# Side-chain replacements in a minibinder against a putative deaminase

The target was a putative 2-iminobutanoate/2-iminopropanoate deaminase.

Target sequence: MVFLSGCIPLVPETMKVIEGGIEEQTRQAFRNFQAVLKASGCTTNDVVKTTVFLQSLGDFGKVNEIYAEIFGEHKPARSCVEVAKLPLGVLFEIEGIAVRK

Starting binder sequence: SEDIFIRQFSPNVAYLADVEPNEDGTLDTDIYRVDLNTGERTFVKSFIEDFNAGKEFSESDIRELMRYFDKEFEEIYKEENQ

Computed backbone of the complex, before any changes:
């Protein structure tokens, strides 16, 4: 089992939060998530569970559009939670569980 | 199968904790630095944790371990970048 720790919208080269709102932040966090999956010998198709943390559930619609683009027809079990505060004041965080084949 | 916790810290670096639960509830833990371009793992350290998870991790166990390893990885990253 591969436990992917929370990915936030940090730009890896600068270690700063990507500029922009929920769409830019969600896409950057997913780029980070996919890089860690690859390093673990996994793809998004190997993901069996995600937990999405949002600063505001008002962002869920946009986040869900991007999420669906990333996972395609593969549908891991998902929990989505609104939280009081995320690290560095980010709007989005994702953690996951994958199984290597 | 291998149980690992992994987090990226820079474009080229992730840290990985390879964990194995013992029957007494402790965790054997090996930490590696991962080169994200090559996939090469470099050993950092080993230790044993008193976690009391038994053989299987509950959802709350996984969340607690993620927080624990995030802190461990952050400390290692800071030391390596001094």
């Amino acid at each position: 089992m591969v436990f992917l720790s929370g990915c936030i919208p940090l730009v890896p080269e600068t270690m700063k939060v990507i500029e922009g709102g929920i769409e830019e932040q969600t896409r950057q966090a997913f780029r980070n998530f996919q890089a860690v999956l690859k390093a673990s010998g996994c793809t998004t198709n190997d993901v069996v569970k995600t937990t999405v943390f949002l600063q505001s559930l008002g962002d869920f619609g946009k986040v869900n559009e991007i999420y669906a683009e990333i996972f395609g027809e593969h549908k891991p079990a998902r929990s989505c939670v609104e939280v009081a505060k995320l690290p560095l004041g980010v709007l989005f965080e994702i953690e996951g569980i994958a199984v290597r084949k | 199968s291998e149980d690992i916790f992994i987090r990226q810290f820079s474009p080229n670096v992730a840290y990985l904790a390879d964990v194995e639960p013992n029957e007494d509830g402790t965790l054997d833990t090996d930490i590696y630095r991962v080169d994200l371009n090559t996939g090469e793992r470099t050993f950092v350290k080993s230790f044993i944790e008193d976690f009391n998870a038994g053989k299987e991790f509950s959802e709350s166990d996984i969340r607690e371990l993620m927080r624990y390893f995030d802190k461990e990885f952050e400390e290692i990253y800071k030391e390596e970048n001094q």

All structures and changes in binding described here came from computation, not from experiment.

1. The first round made the replacements E2R/I4E. Binder Glu2, in a loop, had shared a backbone hydrogen bond with target Met1, while Ile4, on the binder's first strand, had paired with the backbone of target Met1 and Phe3 and rested against Val2. Predicted affinity was essentially unchanged, and the starting sequence remained the working design. Glu4 kept the isoleucine's contacts and added a salt bridge to target Arg100, but Arg2 only grazed Met1. A gain and a loss may have cancelled.

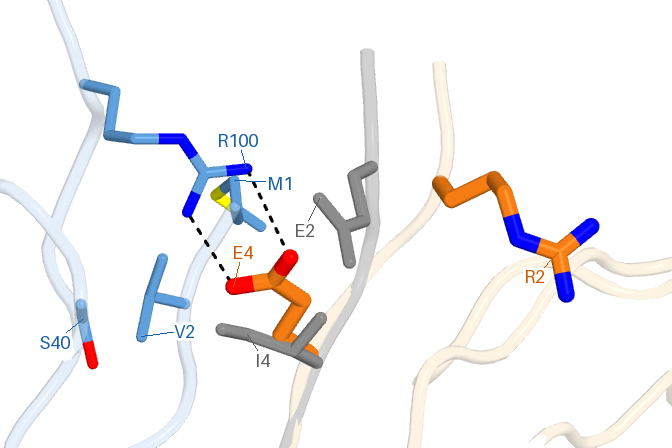
I4E and E2R are shown with old side chains in gray, new ones in orange, and target Met1, Val2, Ser40 and Arg100 in blue. Each close-up shows one of several predicted models, with close polar atoms joined by dashes; a bond that most other predictions lack is treated as absent in the text.

2. I4E/P11G repeated the strand replacement and removed a loop proline that had lain against target Pro12 and Glu13. The variant ranked better and became the working design. Glu4 again joined backbone pairing to a salt bridge with target Arg100, while Gly11 lightly brushed target Pro12 and Met15. Charge complementarity and a freer loop could both have helped, and their shares were not separated.

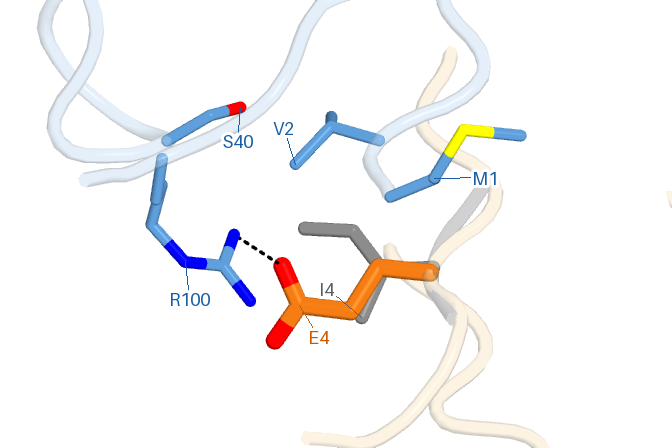
I4E is shown beside target Met1, Val2, Ser40 and Arg100.

3. N12Y/I48T altered a binder loop and the fourth strand, where neither Asn12 nor Ile48 had made lasting contact with the target. The result was a far poorer predicted binder and was dropped. It could not be placed reliably on the target, so contacts offered no explanation. A polar threonine at position 48 might have disturbed the binder's own fold.

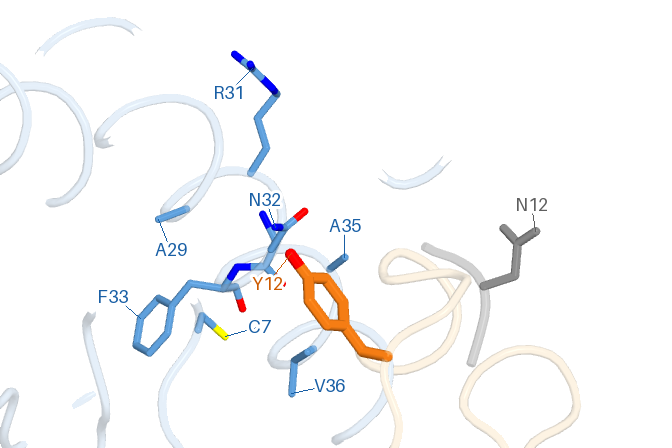
N12Y is overlaid on the earlier design's pose, with target residues including Cys7, Asn32 and Val36.

4. I6T/L36A shortened two binder side chains that had both leaned on target Val36. Ile6 had also touched target Leu4 and paired with the backbone of Phe3 and Ser5. The change was computed to be strongly unfavorable and was not kept. No dependable binding arrangement emerged, plausibly because threonine and alanine offered too little nonpolar surface to cover this hydrophobic patch.

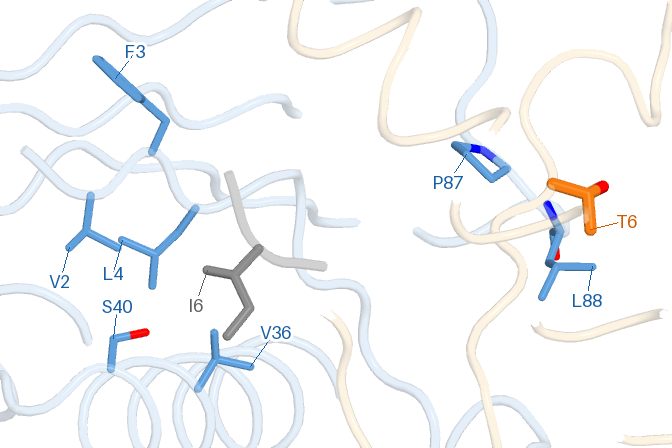
I6T is superimposed on the earlier design's pose near target Val2, Phe3, Leu4 and Val36.

5. E2K/E4H removed two binder acids: Glu2, then in faint contact with target Met1 and Arg100, and Glu4, the salt-bridge partner of Arg100. Predicted affinity was lower, and the working design stood. His4 preserved the strand pairing, and both new residues formed hydrogen bonds to Arg100, Lys2 by way of backbone. The salt bridge was gone, however, as was the contact of binder Met66 with target Phe3. Hydrogen bonds seemed an inadequate substitute for opposite charges.

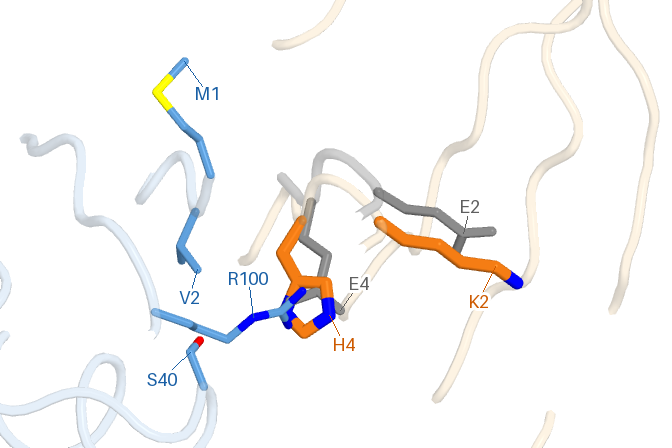
E4H and E2K appear with target Met1, Val2, Ser40 and Arg100.

6. In L36F/R63E, the binder's loop residue Leu36 had touched target Val36, and its helical Arg63 had formed a salt bridge with target Glu95. The pair ranked worse and was set aside. Phe36 spread across Ala35, Val36 and Ala39 of the target helix, whereas Glu63 found no regular partner. The charge reversal may have cost more than the wider packing returned, although the ring was never tested alone.

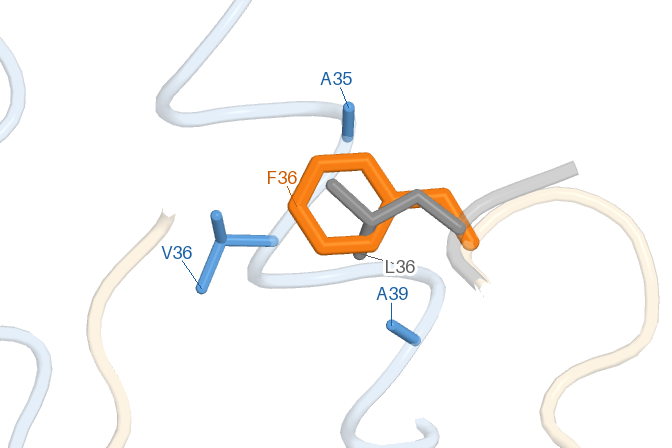
L36F is shown against target Ala35, Val36 and Ala39.

7. D3L/I6S changed the binder's first strand. Asp3 had hydrogen-bonded to the backbone of target Met1 and touched Phe3, and Ile6 had covered target Leu4 and Val36. The variant ranked far worse and was discarded. Its position on the target was uncertain. As in round 4, a small polar residue at position 6 was a likely cause, though again it had a companion replacement.

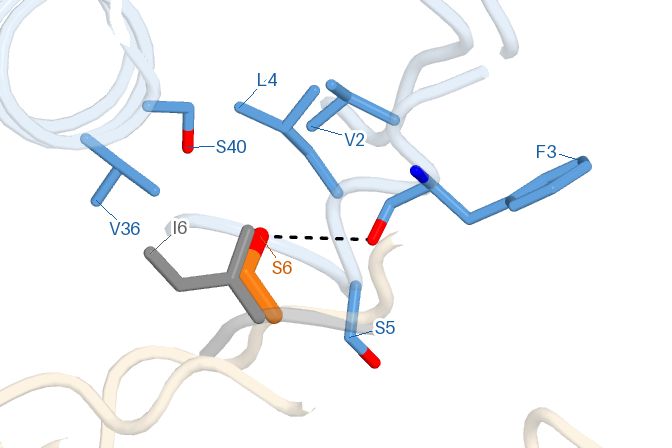
I6S is drawn among target Val2, Phe3, Leu4, Ser5, Val36 and Ser40.

8. D3Y/N12Y put tyrosines in place of binder Asp3, next to target Met1 and Phe3, and the unengaged Asn12. This gave a better predicted binder, which became the working design. Tyr3 gave up the aspartate's hydrogen bond but lay against both Met1 and Phe3, nonpolar partners suited to a ring. Tyr12 rested on target Pro12 and hydrogen-bonded to Glu13. Binder Arg41 also exchanged its proximity to the like-charged target Arg100 for a hydrogen bond to the Ala39 backbone. Either tyrosine could have supplied the gain, and the tolerance of Tyr12 here pointed to I48T as the likelier liability in round 3.

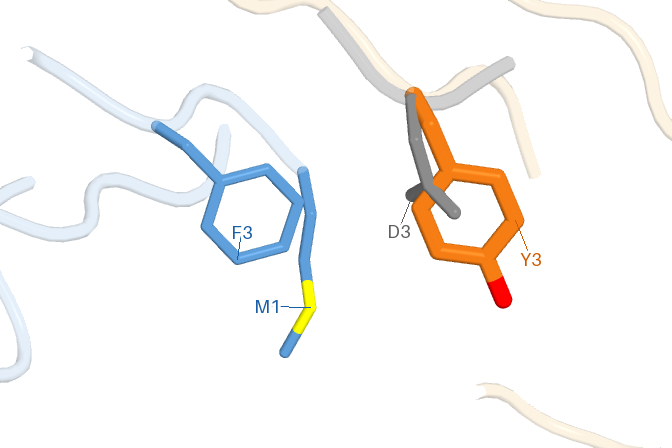
D3Y is shown with target Met1 and Phe3.

9. R7K/Q8Y lay farther along the binder's first strand, where Arg7 had touched target Ser5 and Gln8 had touched target Asn32. Predicted affinity was much higher, and both replacements entered the working design. Lys7 reached target Gly6 as well as Ser5. Tyr8 formed a backbone hydrogen bond with Ser5 and settled among target Gly6, Cys7, Leu10 and Asn32. The ring probably filled space between the target's loop and helix as the strand pairing lengthened, but the credit belonged to the pair.

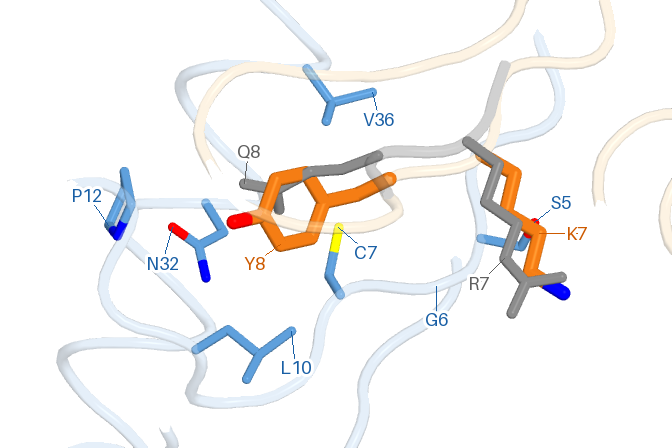
Q8Y and R7K appear with target residues including Ser5, Gly6, Cys7, Leu10 and Asn32.

10. F5S/S10I replaced binder Phe5, which had packed against target Phe3, and Ser10, which had skimmed target Leu10 and Met15. The outcome was a far poorer predicted binder, and it was not retained. No trustworthy complex was obtained. Loss of the contact between aromatic rings was one possible reason, and crowding by a branched residue at position 10 was another.

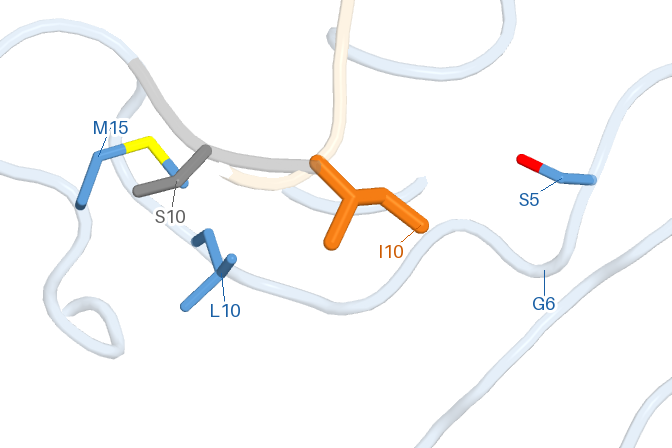
S10I is drawn near target Ser5, Gly6, Leu10 and Met15.

11. E4W/G11A enlarged binder Glu4, the partner of target Arg100, and Gly11, which had lain loosely by target Pro12 and Met15. The modelled interface deteriorated sharply, so neither was adopted. Trp4 packed against target Val2, Ser40 and Arg100 without a salt bridge, and Ala11 met target Met15. Binder Tyr8 lost its backbone bond to target Ser5, and both it and Lys7 left Gly6. Added bulk apparently could not make up for the lost charge pair and shorter strand pairing.

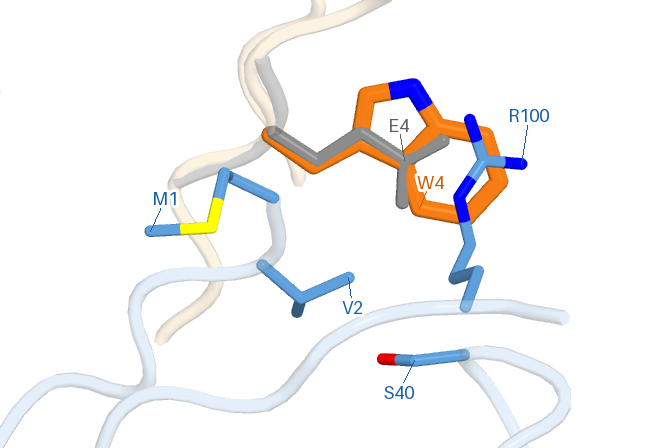
E4W is shown beside target Met1, Val2, Ser40 and Arg100.

12. E2R/K7R introduced arginines for binder Glu2, backbone-bonded to target Met1, and Lys7, which had contacted target Ser5 and Gly6. The variant ranked far worse and was rejected. Arg2 kept the backbone bond, but Arg7 reached only Ser5, and binder Tyr8 lost its bond to Ser5 along with its packing against Gly6 and Cys7. Since E2R had been part of a neutral pair in round 1, this suggested that lysine at position 7 helped seat the neighboring tyrosine.

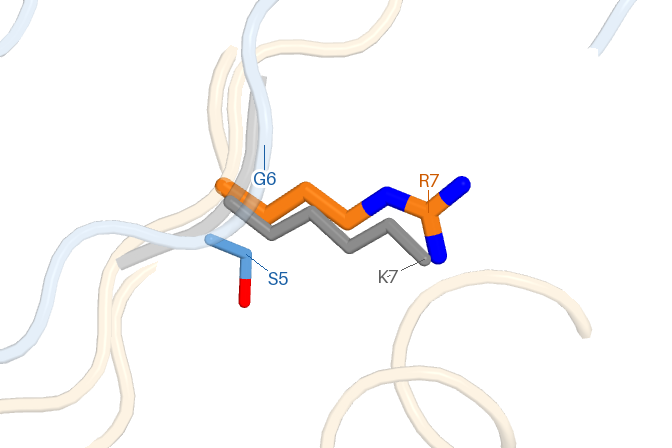
K7R is shown with target Ser5 and Gly6.

13. S10G/Y12W changed binder Ser10, at the fringe of target Leu10 and Met15, and Tyr12, which had engaged target Pro12 and Glu13. It was computed to be unfavorable, leaving the working design in place. Gly10 remained peripheral, and Trp12 touched Pro12 but made no hydrogen bond to Glu13. Binder Lys7 and Tyr8 withdrew from target Gly6, and the Tyr8 backbone bond disappeared. The missing hydroxyl or a more flexible strand could have been responsible.

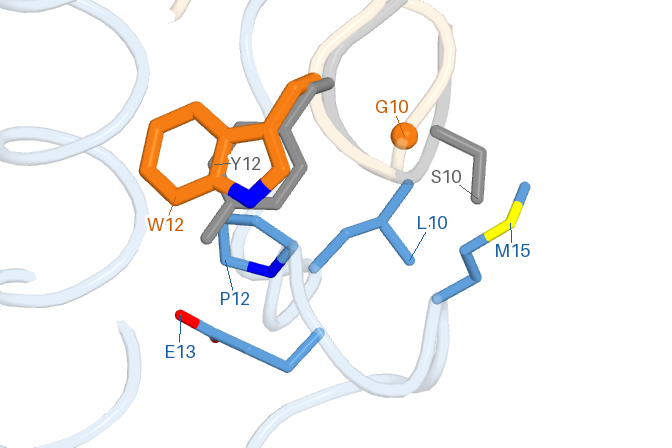
Y12W and S10G appear with target Leu10, Pro12, Glu13 and Met15.

14. S10F/R41P replaced the same lightly engaged serine together with binder Arg41, which had hydrogen-bonded from the fourth strand to the backbone of target Ala39. Predicted affinity was far lower, and the variant was abandoned. It had no well-defined placement. Proline lacks an amide hydrogen and may have disrupted the binder's sheet, or phenylalanine may have been too large for position 10.

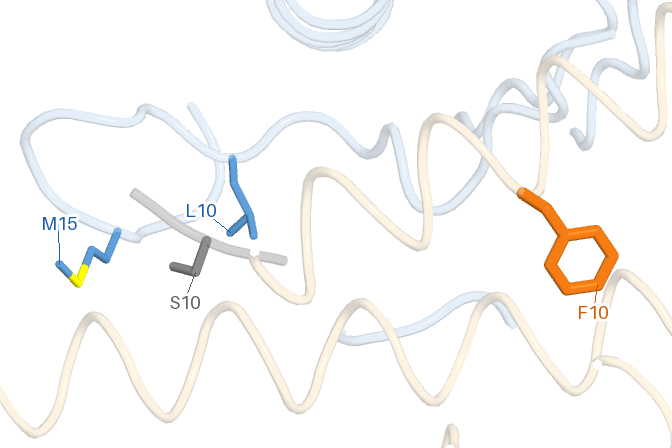
S10F is laid over the earlier design's pose beside target Leu10 and Met15.

15. E2Q/Y8F removed the charge of binder Glu2, next to target Met1, and the hydroxyl of Tyr8, which had sat among target Gly6, Cys7, Leu10 and Asn32. The modelled interface deteriorated, and the pair was not carried forward. Gln2 retained the backbone bond to Met1. Phe8 kept Leu10 and Asn32 but traded Gly6, Cys7 and the Ser5 backbone bond for target Pro12 and Val36. The hydroxyl therefore seemed to influence where the ring settled, although an effect of E2Q could not be excluded.

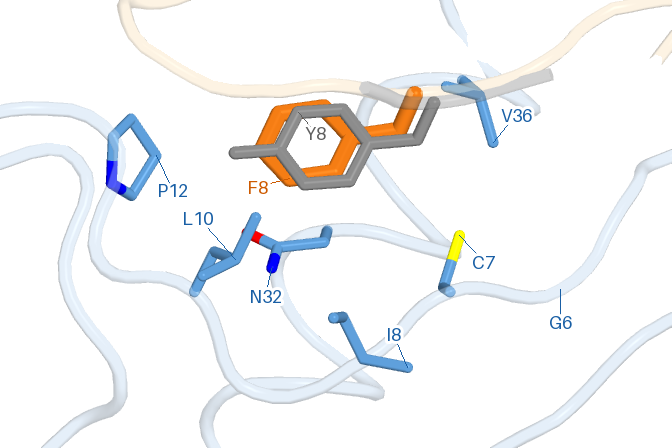
Y8F is drawn among target Gly6, Cys7, Ile8, Leu10, Pro12, Asn32 and Val36.

16. I6Q/L36V returned to the binder residues adjoining target Val36, of which Ile6 had also contacted Leu4. The variant ranked far worse and was dropped. No credible binding geometry was found. Glutamine is longer than threonine or serine, yet all three accompanied the same result, which implicated the loss of hydrophobic character at position 6 more than size alone.

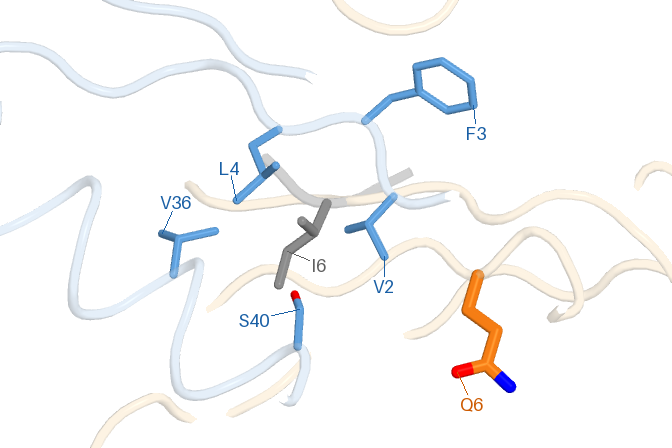
I6Q is overlaid on the earlier design's pose with target Val2, Phe3, Leu4, Val36 and Ser40.

17. F5L/M66L substituted leucines for binder Phe5, on target Phe3, and the helical Met66, then marginally in contact with target Ser5 and Glu95. The change was computed to be highly unfavorable and was not kept. Leu5 still touched Phe3 and Leu66 packed against Ser5, but binder Lys7 and Tyr8 lost target Gly6, and Tyr8 lost its backbone bond. Either leucine may have shifted the strand enough to loosen its far end.

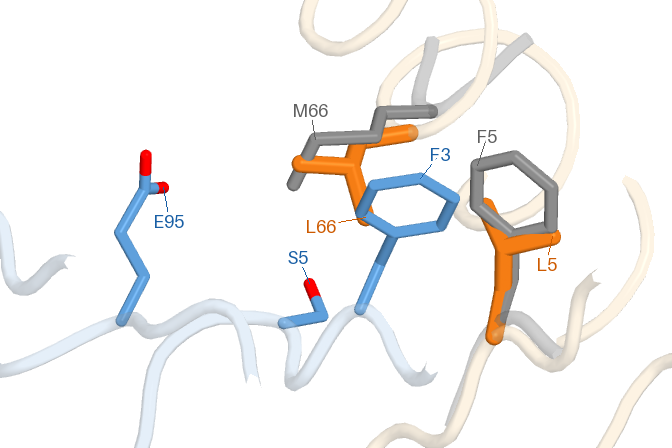
M66L and F5L are shown with target Phe3, Ser5 and Glu95.

18. Y3K/Y8R placed basic residues at binder Tyr3, which had covered target Met1 and Phe3, and Tyr8, which had lain between the target's loop and helix. This was a much poorer predicted binder, and the working design was retained. The variant could not be positioned with confidence. Flexible, charged chains were presumably ill suited to the largely nonpolar surfaces that the rings had occupied.

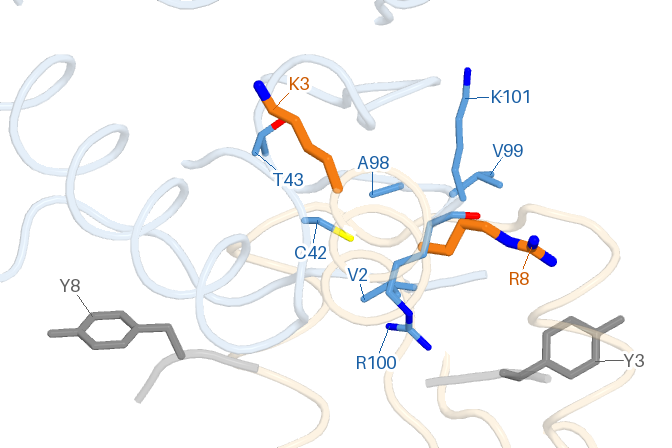
Y8R and Y3K are superimposed on the earlier design's pose, with target residues including Val2, Cys42, Val99 and Arg100.

The best design overall was the one reached in round 9. It carried D3Y/I4E/R7K/Q8Y/P11G/N12Y and was a far better predicted binder than the starting sequence, with a confidently modelled interface.

Final binder sequence: SEYEFIKYFSGYVAYLADVEPNEDGTLDTDIYRVDLNTGERTFVKSFIEDFNAGKEFSESDIRELMRYFDKEFEEIYKEENQ

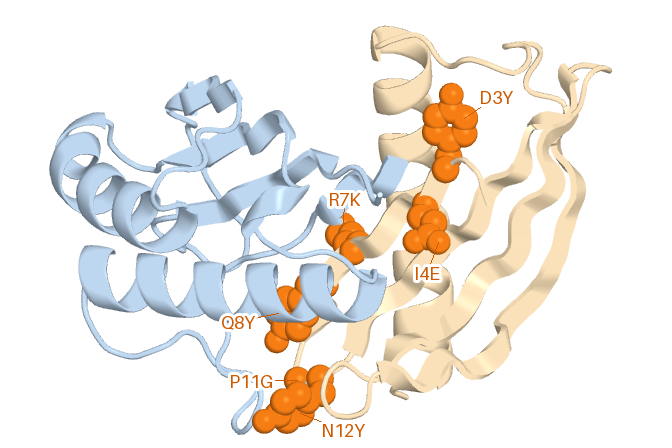
The final complex is shown with the target in pale blue, the binder in pale orange, and side chains that differ from the start as orange spheres.

The predictions favored a binder whose residues 2 to 8 paired, backbone to backbone, with target Met1, Phe3 and Ser5. Along that stretch they preferred aromatic rings at positions 3 and 5 against target Phe3, an acid at 4 opposite Arg100, and hydrophobic isoleucine at 6 over Leu4 and Val36. Lysine at 7 and tyrosine at 8 carried the interface into the target loop beginning at Gly6. Around this core, the favored binder had small residues at 10 and 11, tyrosine at 12 for target Pro12 and Glu13, leucine at 36 and arginine at 41 against the target helix, and isoleucine at 62 on Phe3.

The predictions disfavored polar residues at binder position 6, loss of the acid at 4, and removal of the interface rings. Even conservative replacements ranked worse when the backbone bond between binder Tyr8 and target Ser5 was lost, whatever packing appeared elsewhere. Because replacements always came in pairs, these preferences for single positions remained inferences.